The binder covers a surface of a YafQ family toxin, from a type II toxin-antitoxin system of Gammaproteobacteria, that is formed by helices and the neighbouring strands. Aromatic and aliphatic side chains lie exposed there, bordered by lysines. No affinity was measured for this work: the structures and outcomes are all computed predictions.

The target sequence is: MLKLEYSTQFKNDFKKIAKLPIPDVVEVGHVIKQLQLNKTLPEKYVDHPLSGNWQKYRDCHVKPDLVLIYKIESSTLKLTRIGNHSELFR

The 91-residue minibinder starts as: DKRVERRLKKSIERLKEYIRRIETAEDKEEMKEAIAEFSETIREAFVIALKYSNPDNQEFVNAIFDELFGLAKKELKVGQKKIAKEAKEDQ

Co-folded model of the target and the binder:
């Protein structure tokens, strides 16, 4: 299993995520666990690499407007940002 | 700090109790109250665990997150079962 690291930005982002309806919180946990197990995510999560300022990071959609930005380096899953698209990419 | 860890463990036990209260609720008001208390408590627990997180306590914090996500899933299943049971009784 990959080790988890939480960025300072992710910790702050997650305060809003913890307020979401329980089904959404459950889905977030499911996606994080799959990434920790170094699994390829199902297509519905639209997992893909980012470019530009986010080079080497990946973006997946836990839900259509709930984005997780992460990076896997040296057996570590680095959770970087989580939130809706407009907040993360504005 | 062991005080924060004890607080998080207590929050987990409270979350388990709120799930039992949802499952055994006799009326809608009792169920709503337990759901609200669960939501408030799990939100606080996530925030406290993340604020406490550092490289030295990563194993403990990861275990807390696993438990919190598991409890969220359990609360969802119990609530869905209760709603389905009530829908059948209304038919």
């Amino acid at each position: 299993m990959l080790k988890l690291e939480y960025s300072t930005q992710f910790k702050n982002d997650f305060k809003k995520i913890a307020k979401l309806p329980i089904p959404d919180v459950v889905e977030v946990g499911h996606v994080i666990k799959q990434l920790q197990l170094n699994k390829t995510l199902p297509e519905k999560y639209v997992d893909h690499p980012l470019s530009g300022n986010w080079q080497k990071y990946r973006d997946c959609h836990v839900k259509p407007d709930l984005v997780l930005i992460y990076k896997i380096e040296s057996s570590t899953l680095k959770l970087t940002r989580i939130g809706n698209h407009s907040e993360l990419f504005r | 700090d062991k005080r924060v860890e004890r607080r998080l463990k207590k929050s987990i036990e409270r979350l388990k109790e709120y799930i039992r209260r949802i499952e055994t609720a006799e009326d809608k008001e009792e169920m709503k109250e337990a759901i609200a208390e669960f939501s408030e408590t799990i939100r606080e627990a996530f925030v406290i665990a993340l604020k406490y997180s550092n490289p030295d306590n990563q194993e403990f914090v990861n275990a807390i997150f696993d438990e919190l996500f598991g409890l969220a899933k359990k609360e969802l299943k119990v609530g869905q079962k209760k709603i389905a049971k009530e829908a059948k009784e209304d038919q």

The binder docks through its second and third helices. From helix 2, Phe38, Arg43, Phe46 and Leu50 cover the target from Ile22 across Ala18 and Phe14 to Tyr6. From helix 3, Gln58, Asn62 and Phe65 meet the strand bearing target Leu4 and Tyr6, while Asp66, Phe69, Lys73 and Leu76 follow the target helix from Lys33 back to Pro23. Each mutant is made from, and compared with, the parent sequence, meaning the best design so far.

The first mutant, p.Phe69Leu/p.Ala72Val, is predicted to bind far more weakly. In helix 3, Phe69 spans target Phe14, Val25 and Gly29, whereas leucine retains only Gly29. Val72 sits more firmly against target Ile22 and Val26 than alanine does, but binder Phe38 and Leu76 lose their contacts. Removing the ring probably leaves a hydrophobic hollow underfilled, although the valine may share the blame.

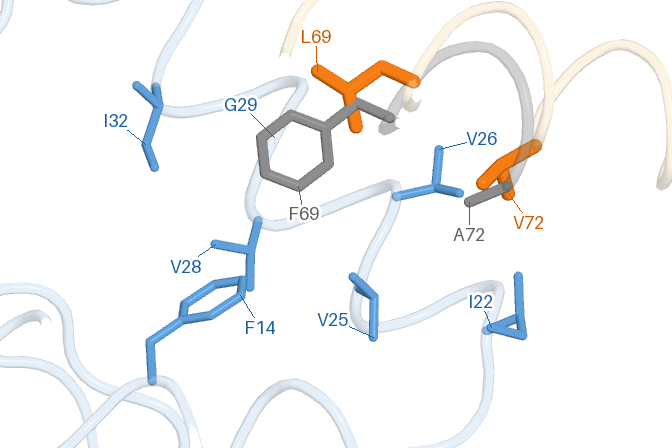
The p.Phe69Leu/p.Ala72Val edits near target Phe14, Ile22, Val25 and Gly29, with old side chains in gray, new ones in orange and target residues in blue. Dashes in these pictures mark polar contacts in a single prediction; the description keeps to bonds found in a majority of the models.

With p.Phe69Pro, predicted affinity falls steeply, and the binder cannot be placed reliably on the target. Proline lacks both the reach of phenylalanine and the backbone NH that a helix needs, so it may spoil the contact and distort helix 3 at once.

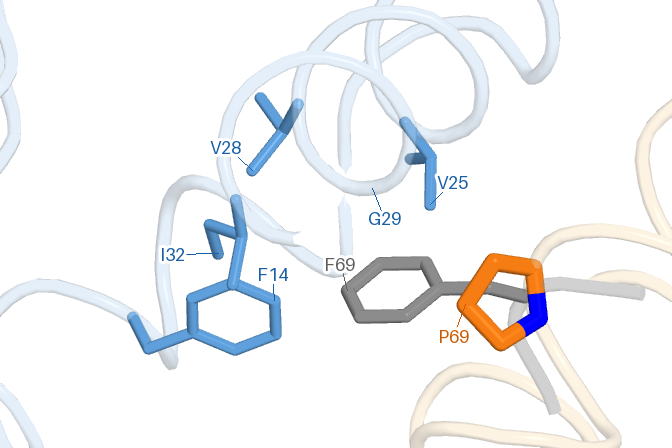
The p.Phe69Pro mutant laid onto the parent's pose, near target Phe14, Val25 and Gly29.

The pair p.Val61Asn/p.Ala72Ser is less likely to bind, by the model. Both helix 3 positions are marginal: Val61 grazes target Tyr6, which asparagine no longer does, and Ser72, like alanine, only brushes Ile22 and Val26. Elsewhere, binder Ser53 and Asn62 lose their hydrogen bonds to target Lys11 and Tyr6. Both new residues are polar and favor helices less than those they replace, which may unsettle the interface indirectly.

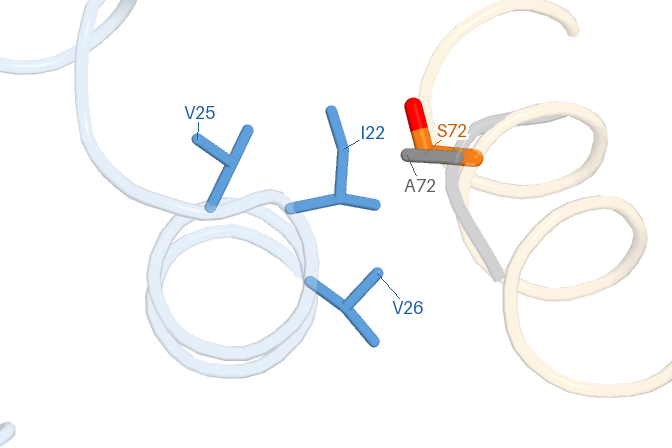
The p.Ala72Ser edit beside target Ile22, Val25 and Val26.

The edit p.Phe69Tyr is predicted to destabilize the complex. Tyrosine keeps the contacts with target Val25 and Gly29 but loses Phe14. Its hydroxyl needs room and a polar partner, and this nonpolar site seems to offer neither. Binder Arg43 gains hydrogen bonds to the target backbone at Ala18, Lys19 and Leu20, as it also does in the mutants with Val72 and Ser72, without rescuing any of them.

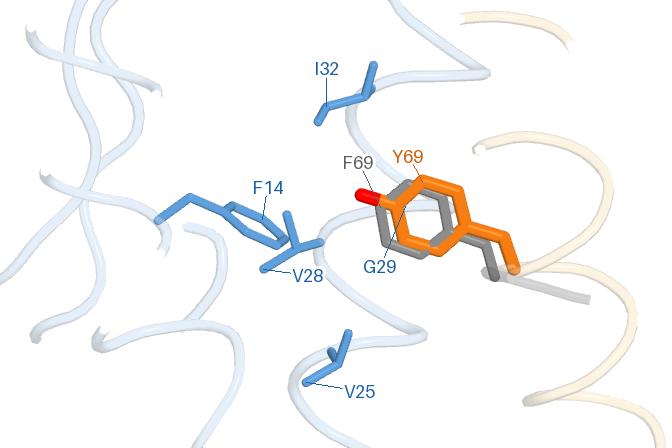
The p.Phe69Tyr edit among target Phe14, Val25, Val28, Gly29 and Ile32.

For p.Arg43Glu/p.Asn62Gln, predicted affinity rises. In helix 2, Glu43 lies against target Ala18 and Lys19 just as arginine does, but brings the opposite charge to a lysine-rich stretch. In helix 3, Gln62 keeps the contact with target Leu4 and gives up the hydrogen bond to Tyr6. Better charge matching is a plausible explanation, though no salt bridge appears and the edits are not separated. This mutant becomes the parent sequence.

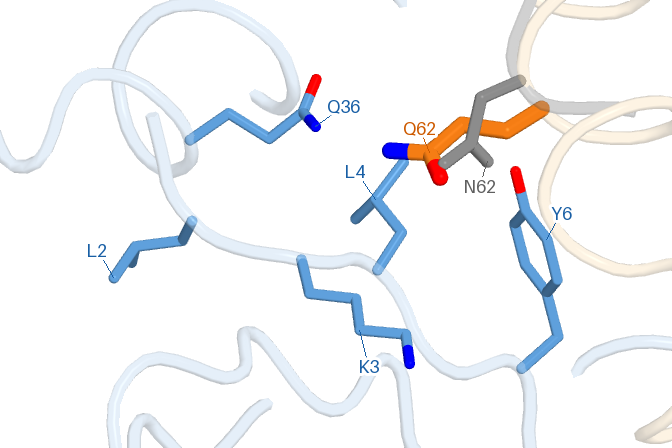
The p.Asn62Gln edit near target Leu4, Tyr6 and Gln36.

Next, p.Glu43Ile/p.Gln62Asn is predicted to diminish binding. Ile43 still touches target Lys19, but loses Ala18 and carries no charge. The restored Asn62 forms a hydrogen bond to the backbone of target Leu4 and leans on Tyr6. Since position 62 remains well engaged, the missing acid at 43 is the likelier cause.

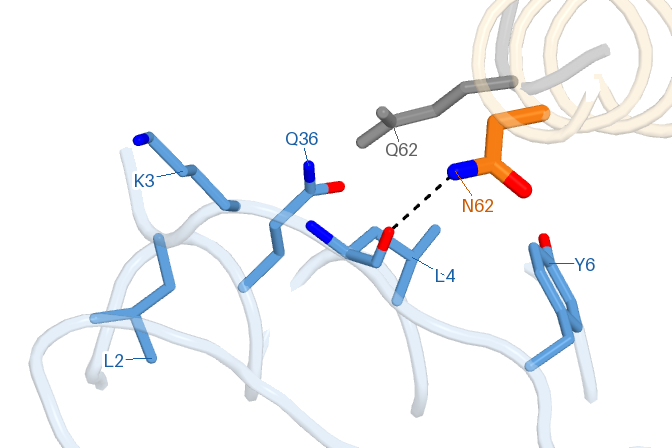
The p.Gln62Asn edit near target Leu4, Tyr6 and Gln36.

Two edits in helix 2, p.Phe38Tyr/p.Phe46Met, are predicted to destabilize the complex severely. Tyr38 only skims target Ile22, where phenylalanine makes firm contact. Met46 holds Phe14 and Val25 but loses Ala18. Binder Phe65 and Phe69 also come away from target Tyr6 and Phe14, respectively, which suggests a wider loosening of the hydrophobic contacts that cannot be assigned to either edit.

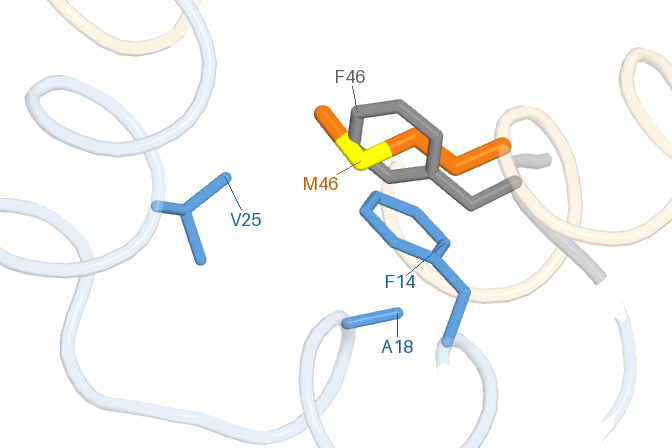
The p.Phe46Met edit facing target Phe14, Ala18 and Val25.

The single edit p.Leu76Gly makes the design much less likely to bind, by the model. Leu76, further along helix 3, covers target Pro23 and Val26, and glycine has no side chain with which to do so. Its flexibility may also fray the helix. New hydrogen bonds elsewhere, to target Lys11 and Gln36, do not compensate.

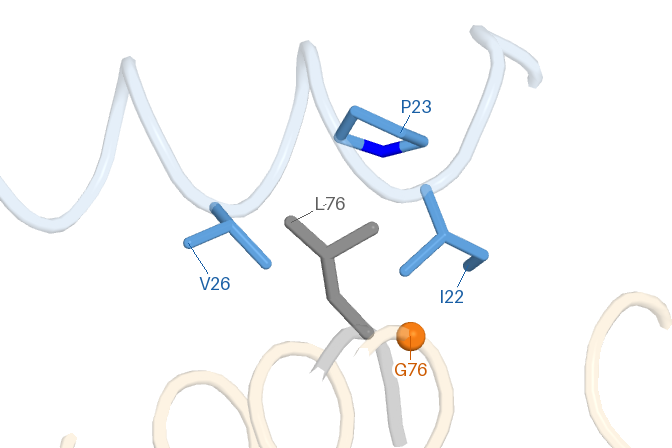
The p.Leu76Gly edit near target Ile22, Pro23 and Val26.

With p.Asp27Ser, predicted affinity is essentially unchanged. This position lies in a binder loop, and neither side chain makes lasting contact with the target. Removing a charge away from the interface seems to matter little, and the parent sequence keeps aspartate.

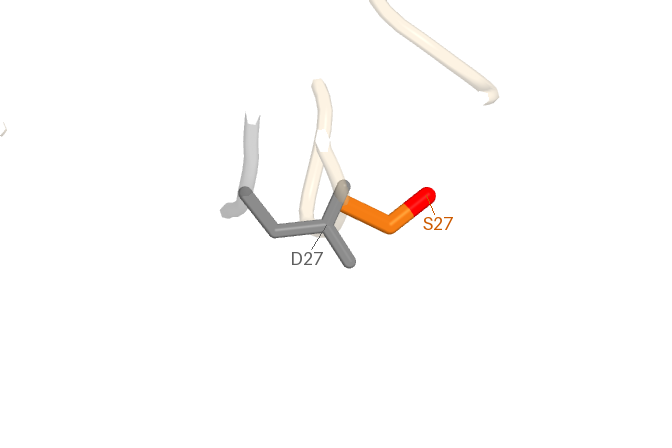
The p.Asp27Ser edit, with no target residue close enough to be drawn.

The mutant p.Gln62Asp is predicted to bind more tightly. Aspartate keeps the contact with target Leu4 and recovers the hydrogen bond to Tyr6 that the original asparagine made. Around it, binder Val61 settles against Tyr6 and Phe65 against Leu4, while the backbone of Leu50 gains a hydrogen bond to target Lys11. A short carboxylate is a good acceptor for a tyrosine hydroxyl and may let helix 3 sit closer to the strand. The parent sequence now carries Glu43 and Asp62.

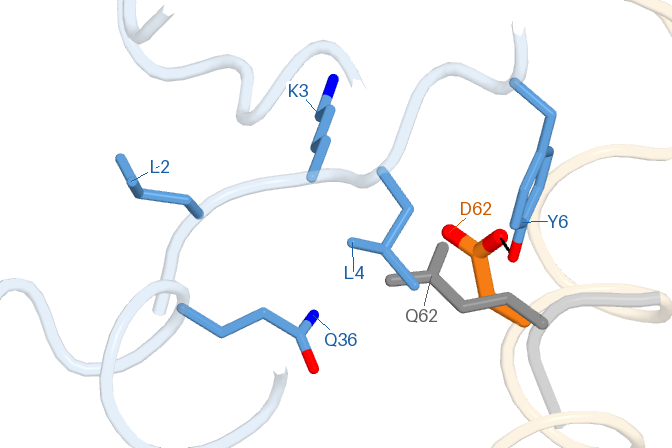
The p.Gln62Asp edit near target Leu4, Tyr6 and Gln36.

Predicted affinity falls with p.Lys51Met. In helix 2, Lys51 has no stable contact with the target, whereas methionine reaches Lys11 and Lys15. The contacts do not explain this result, but it shows that touching more of the target need not improve a design.

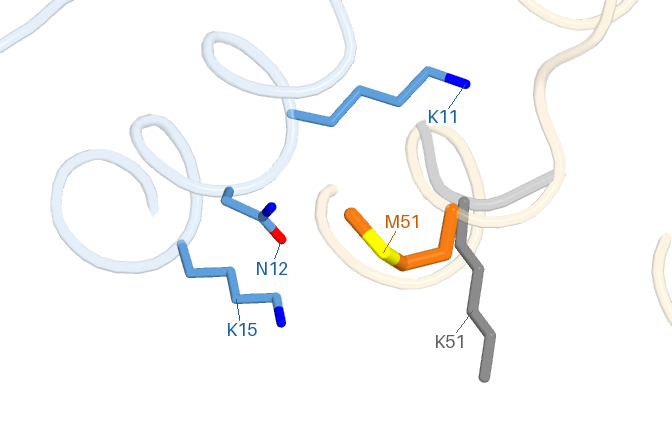
The p.Lys51Met edit beside target Lys11, Asn12 and Lys15.

The combination p.Gln58Leu/p.Leu76Phe is predicted to diminish binding sharply. Gln58 in helix 3 hydrogen-bonds to the backbone of target Leu4, which a leucine side chain cannot do, and Leu58 meets Leu37 instead. Phe76 fails to hold Pro23 and Val26. The whole binder shifts, with Asp62 losing its bond to Tyr6 and Phe65 leaving Leu4 and Tyr6. Changing anchors at both ends of the helix's contact stretch probably lets it slip.

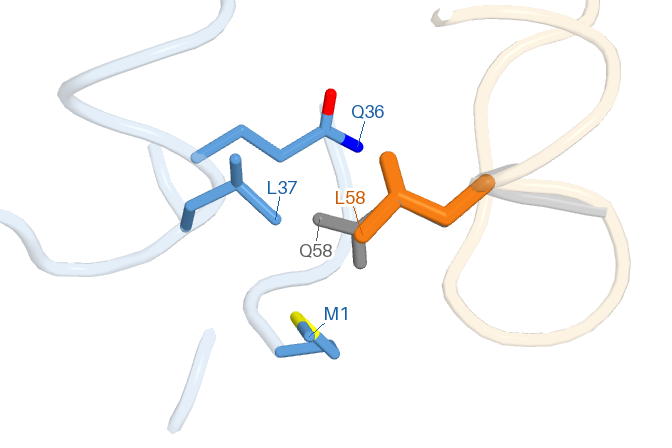
The p.Gln58Leu edit near target Met1, Gln36 and Leu37, with the old binder laid onto the new pose.

By the model, p.Asp62Gln/p.Leu76Val is less likely to bind. Returning to glutamine again forfeits the hydrogen bond to target Tyr6, and binder Val61 and Phe65 lose their hold on the strand. Val76 keeps Pro23 but trades Val26 for Ile22. The earlier comparison of glutamine with aspartate could account for the decline, leaving the valine's share uncertain.

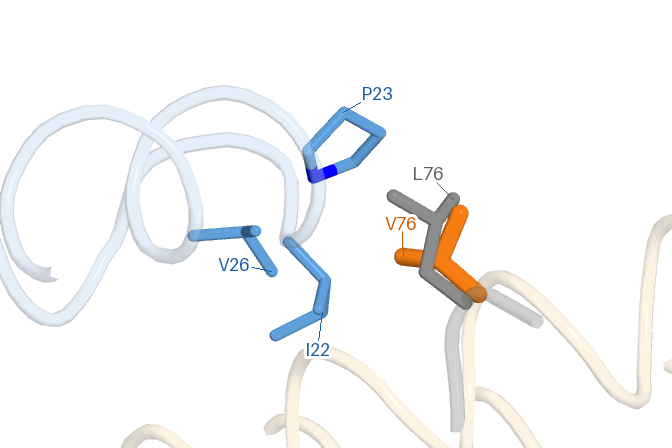
The p.Leu76Val edit near target Ile22, Pro23 and Val26.

The mutant p.Ile42Leu/p.Leu76Val is predicted to bind more weakly. At position 42 in helix 2, either side chain merely grazes target Ile22. Val76 again swaps Val26 for Ile22, and more distant contacts disappear, including that of binder Val47 with target Lys15. With Asp62 intact this time, suspicion falls on the shorter, beta-branched valine, though it is not tested alone.

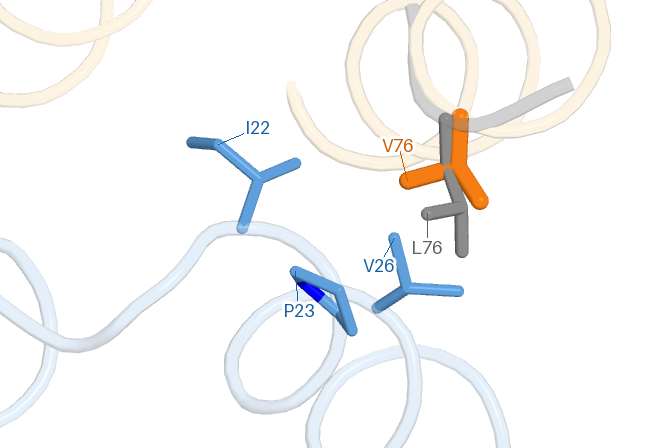
The p.Leu76Val edit facing target Ile22, Pro23 and Val26.

Applied to the current parent sequence, p.Phe69Tyr is again predicted to destabilize the complex. Phe69 here nestles among target Phe14, Val25, Val28, Gly29 and Ile32, while tyrosine retains only Val25 and Gly29. The same outcome in two backgrounds supports the inference that this hollow has no good place for a hydroxyl.

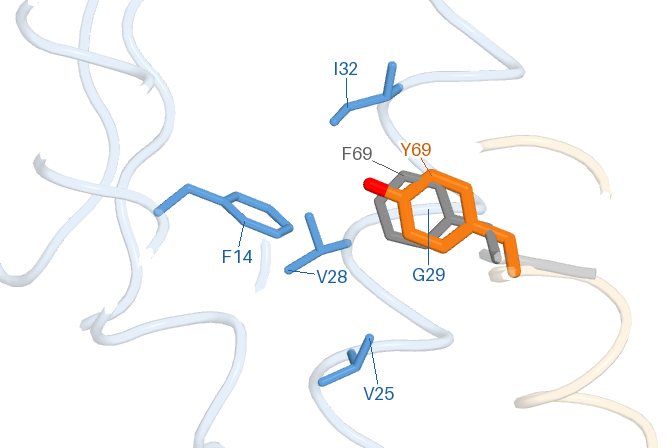
The p.Phe69Tyr edit surrounded by target Phe14, Val25, Val28, Gly29 and Ile32.

For p.Phe46Ser/p.Leu76Val, predicted affinity falls. Serine in helix 2 scarcely reaches target Phe14 and Ala18 and loses Val25, while Val76 once more leaves Val26 for Ile22. Binder Ile42 closes on Ile22, but Asp62 disengages from Leu4 and Tyr6. Losing the ring probably uncovers hydrophobic surface, yet the decline is milder than for p.Phe38Tyr/p.Phe46Met, so that earlier result should not be pinned on position 46 alone.

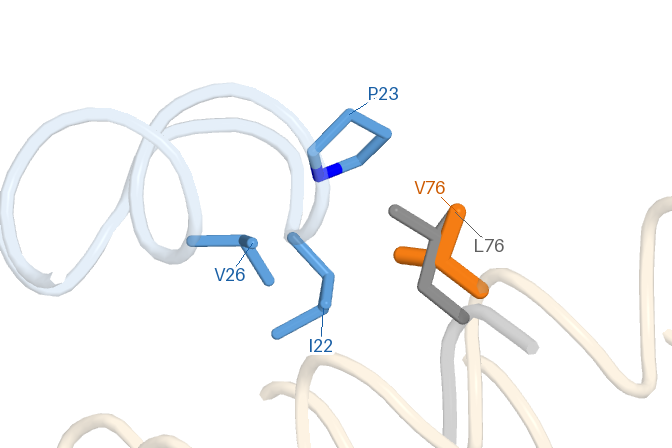
The p.Leu76Val edit shown against target Ile22, Pro23 and Val26.

The pair p.Asp62Phe/p.Lys73Pro is far less likely to bind, by the model, and yields no trustworthy docked arrangement. In the parent sequence, Asp62 bonds to target Tyr6 and Lys73 rests against Val26. Phenylalanine replaces a small hydrogen-bond acceptor with a bulky ring, and proline is liable to kink helix 3. Either could be enough.

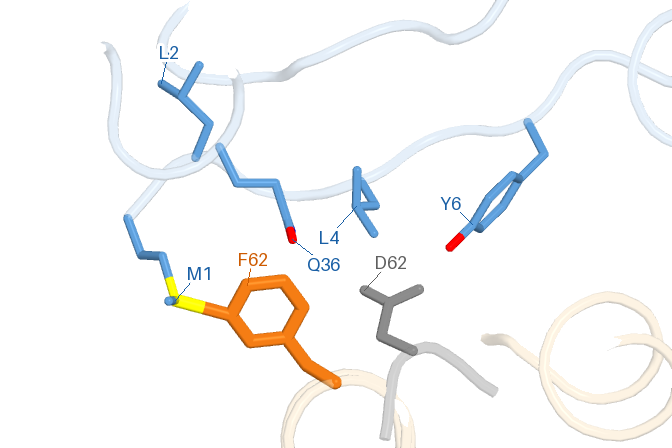
The p.Asp62Phe edit near target Leu4, Tyr6 and Gln36.

On its own, p.Glu43Ile is predicted to cause a large drop in affinity. Isoleucine touches target Ala18 but not Lys19, and binder Phe65 loses Leu4. In the earlier pair, Ile43 kept Lys19 and lost Ala18 instead. Glutamate spans both, and its apparent advantage over arginine and isoleucine fits a preference for a long, acidic side chain beside the target's lysines.

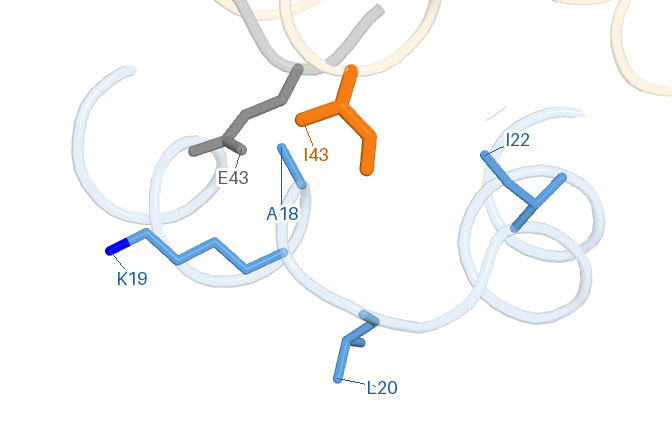
The p.Glu43Ile edit beside target Ala18, Lys19, Leu20 and Ile22.

With p.Phe65Trp/p.Glu75Thr, predicted binding stays about level. In helix 3, Trp65 keeps target Leu4, Tyr6 and Phe14 and extends to Phe10, while position 75 only brushes Ile22 before and after. However, binder Val61 loses Tyr6, Asp62 loses Leu4 and Phe69 loses Ile32. The larger ring seems to gain contact at its neighbours' expense, and the parent sequence is retained.

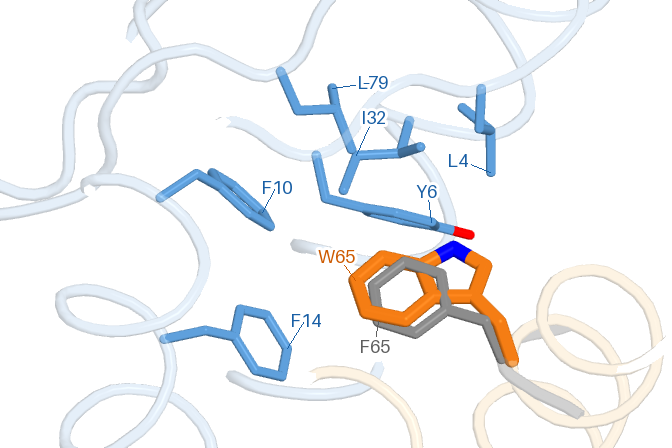
The p.Phe65Trp edit among target Leu4, Tyr6, Phe10, Phe14, Ile32 and Leu79.

The best design overall is therefore p.Arg43Glu/p.Asn62Asp relative to the start. It is predicted to bind far more tightly than the starting design, and its interface is modelled with confidence.

Its sequence is: DKRVERRLKKSIERLKEYIRRIETAEDKEEMKEAIAEFSETIEEAFVIALKYSNPDNQEFVDAIFDELFGLAKKELKVGQKKIAKEAKEDQ

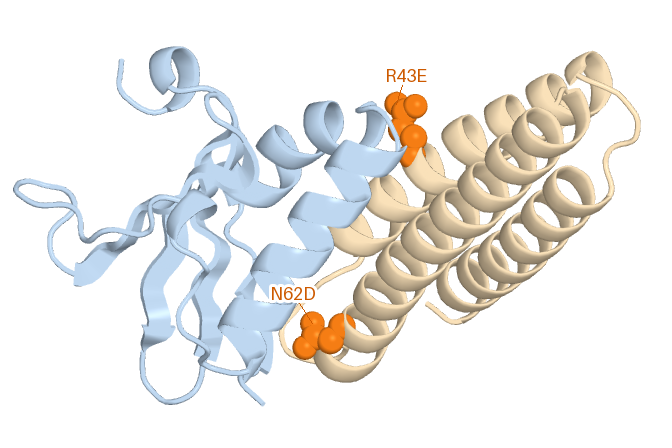
The whole final complex, with the target in pale blue, the binder in pale orange and the side chains that differ from the start as orange spheres.

For this target, the predictions favor a hydrophobic centre with well-placed polar residues around it. Binder position 69 does best with phenylalanine, filling the hollow between target Phe14, Val25, Val28, Gly29 and Ile32, and position 76 with leucine, covering Pro23 and Val26. Phe38, Phe46, Leu50 and Phe65 complete the nonpolar face, although they are less directly tested, and tryptophan appears tolerable at 65.

At the rim, the predictions favor acids: glutamate at binder position 43 beside target Ala18 and Lys19, and aspartate at 62 to accept a hydrogen bond from Tyr6. The final design also retains the salt bridge from binder Asp66 to target Lys33 and the hydrogen bond from Gln58 to the Leu4 backbone. The predictions argue against proline or glycine at the contact positions of helix 3, a hydroxyl in the central hollow, smaller side chains at the hydrophobic anchors, and greasy replacements for the polar rim residues, even when these add contact.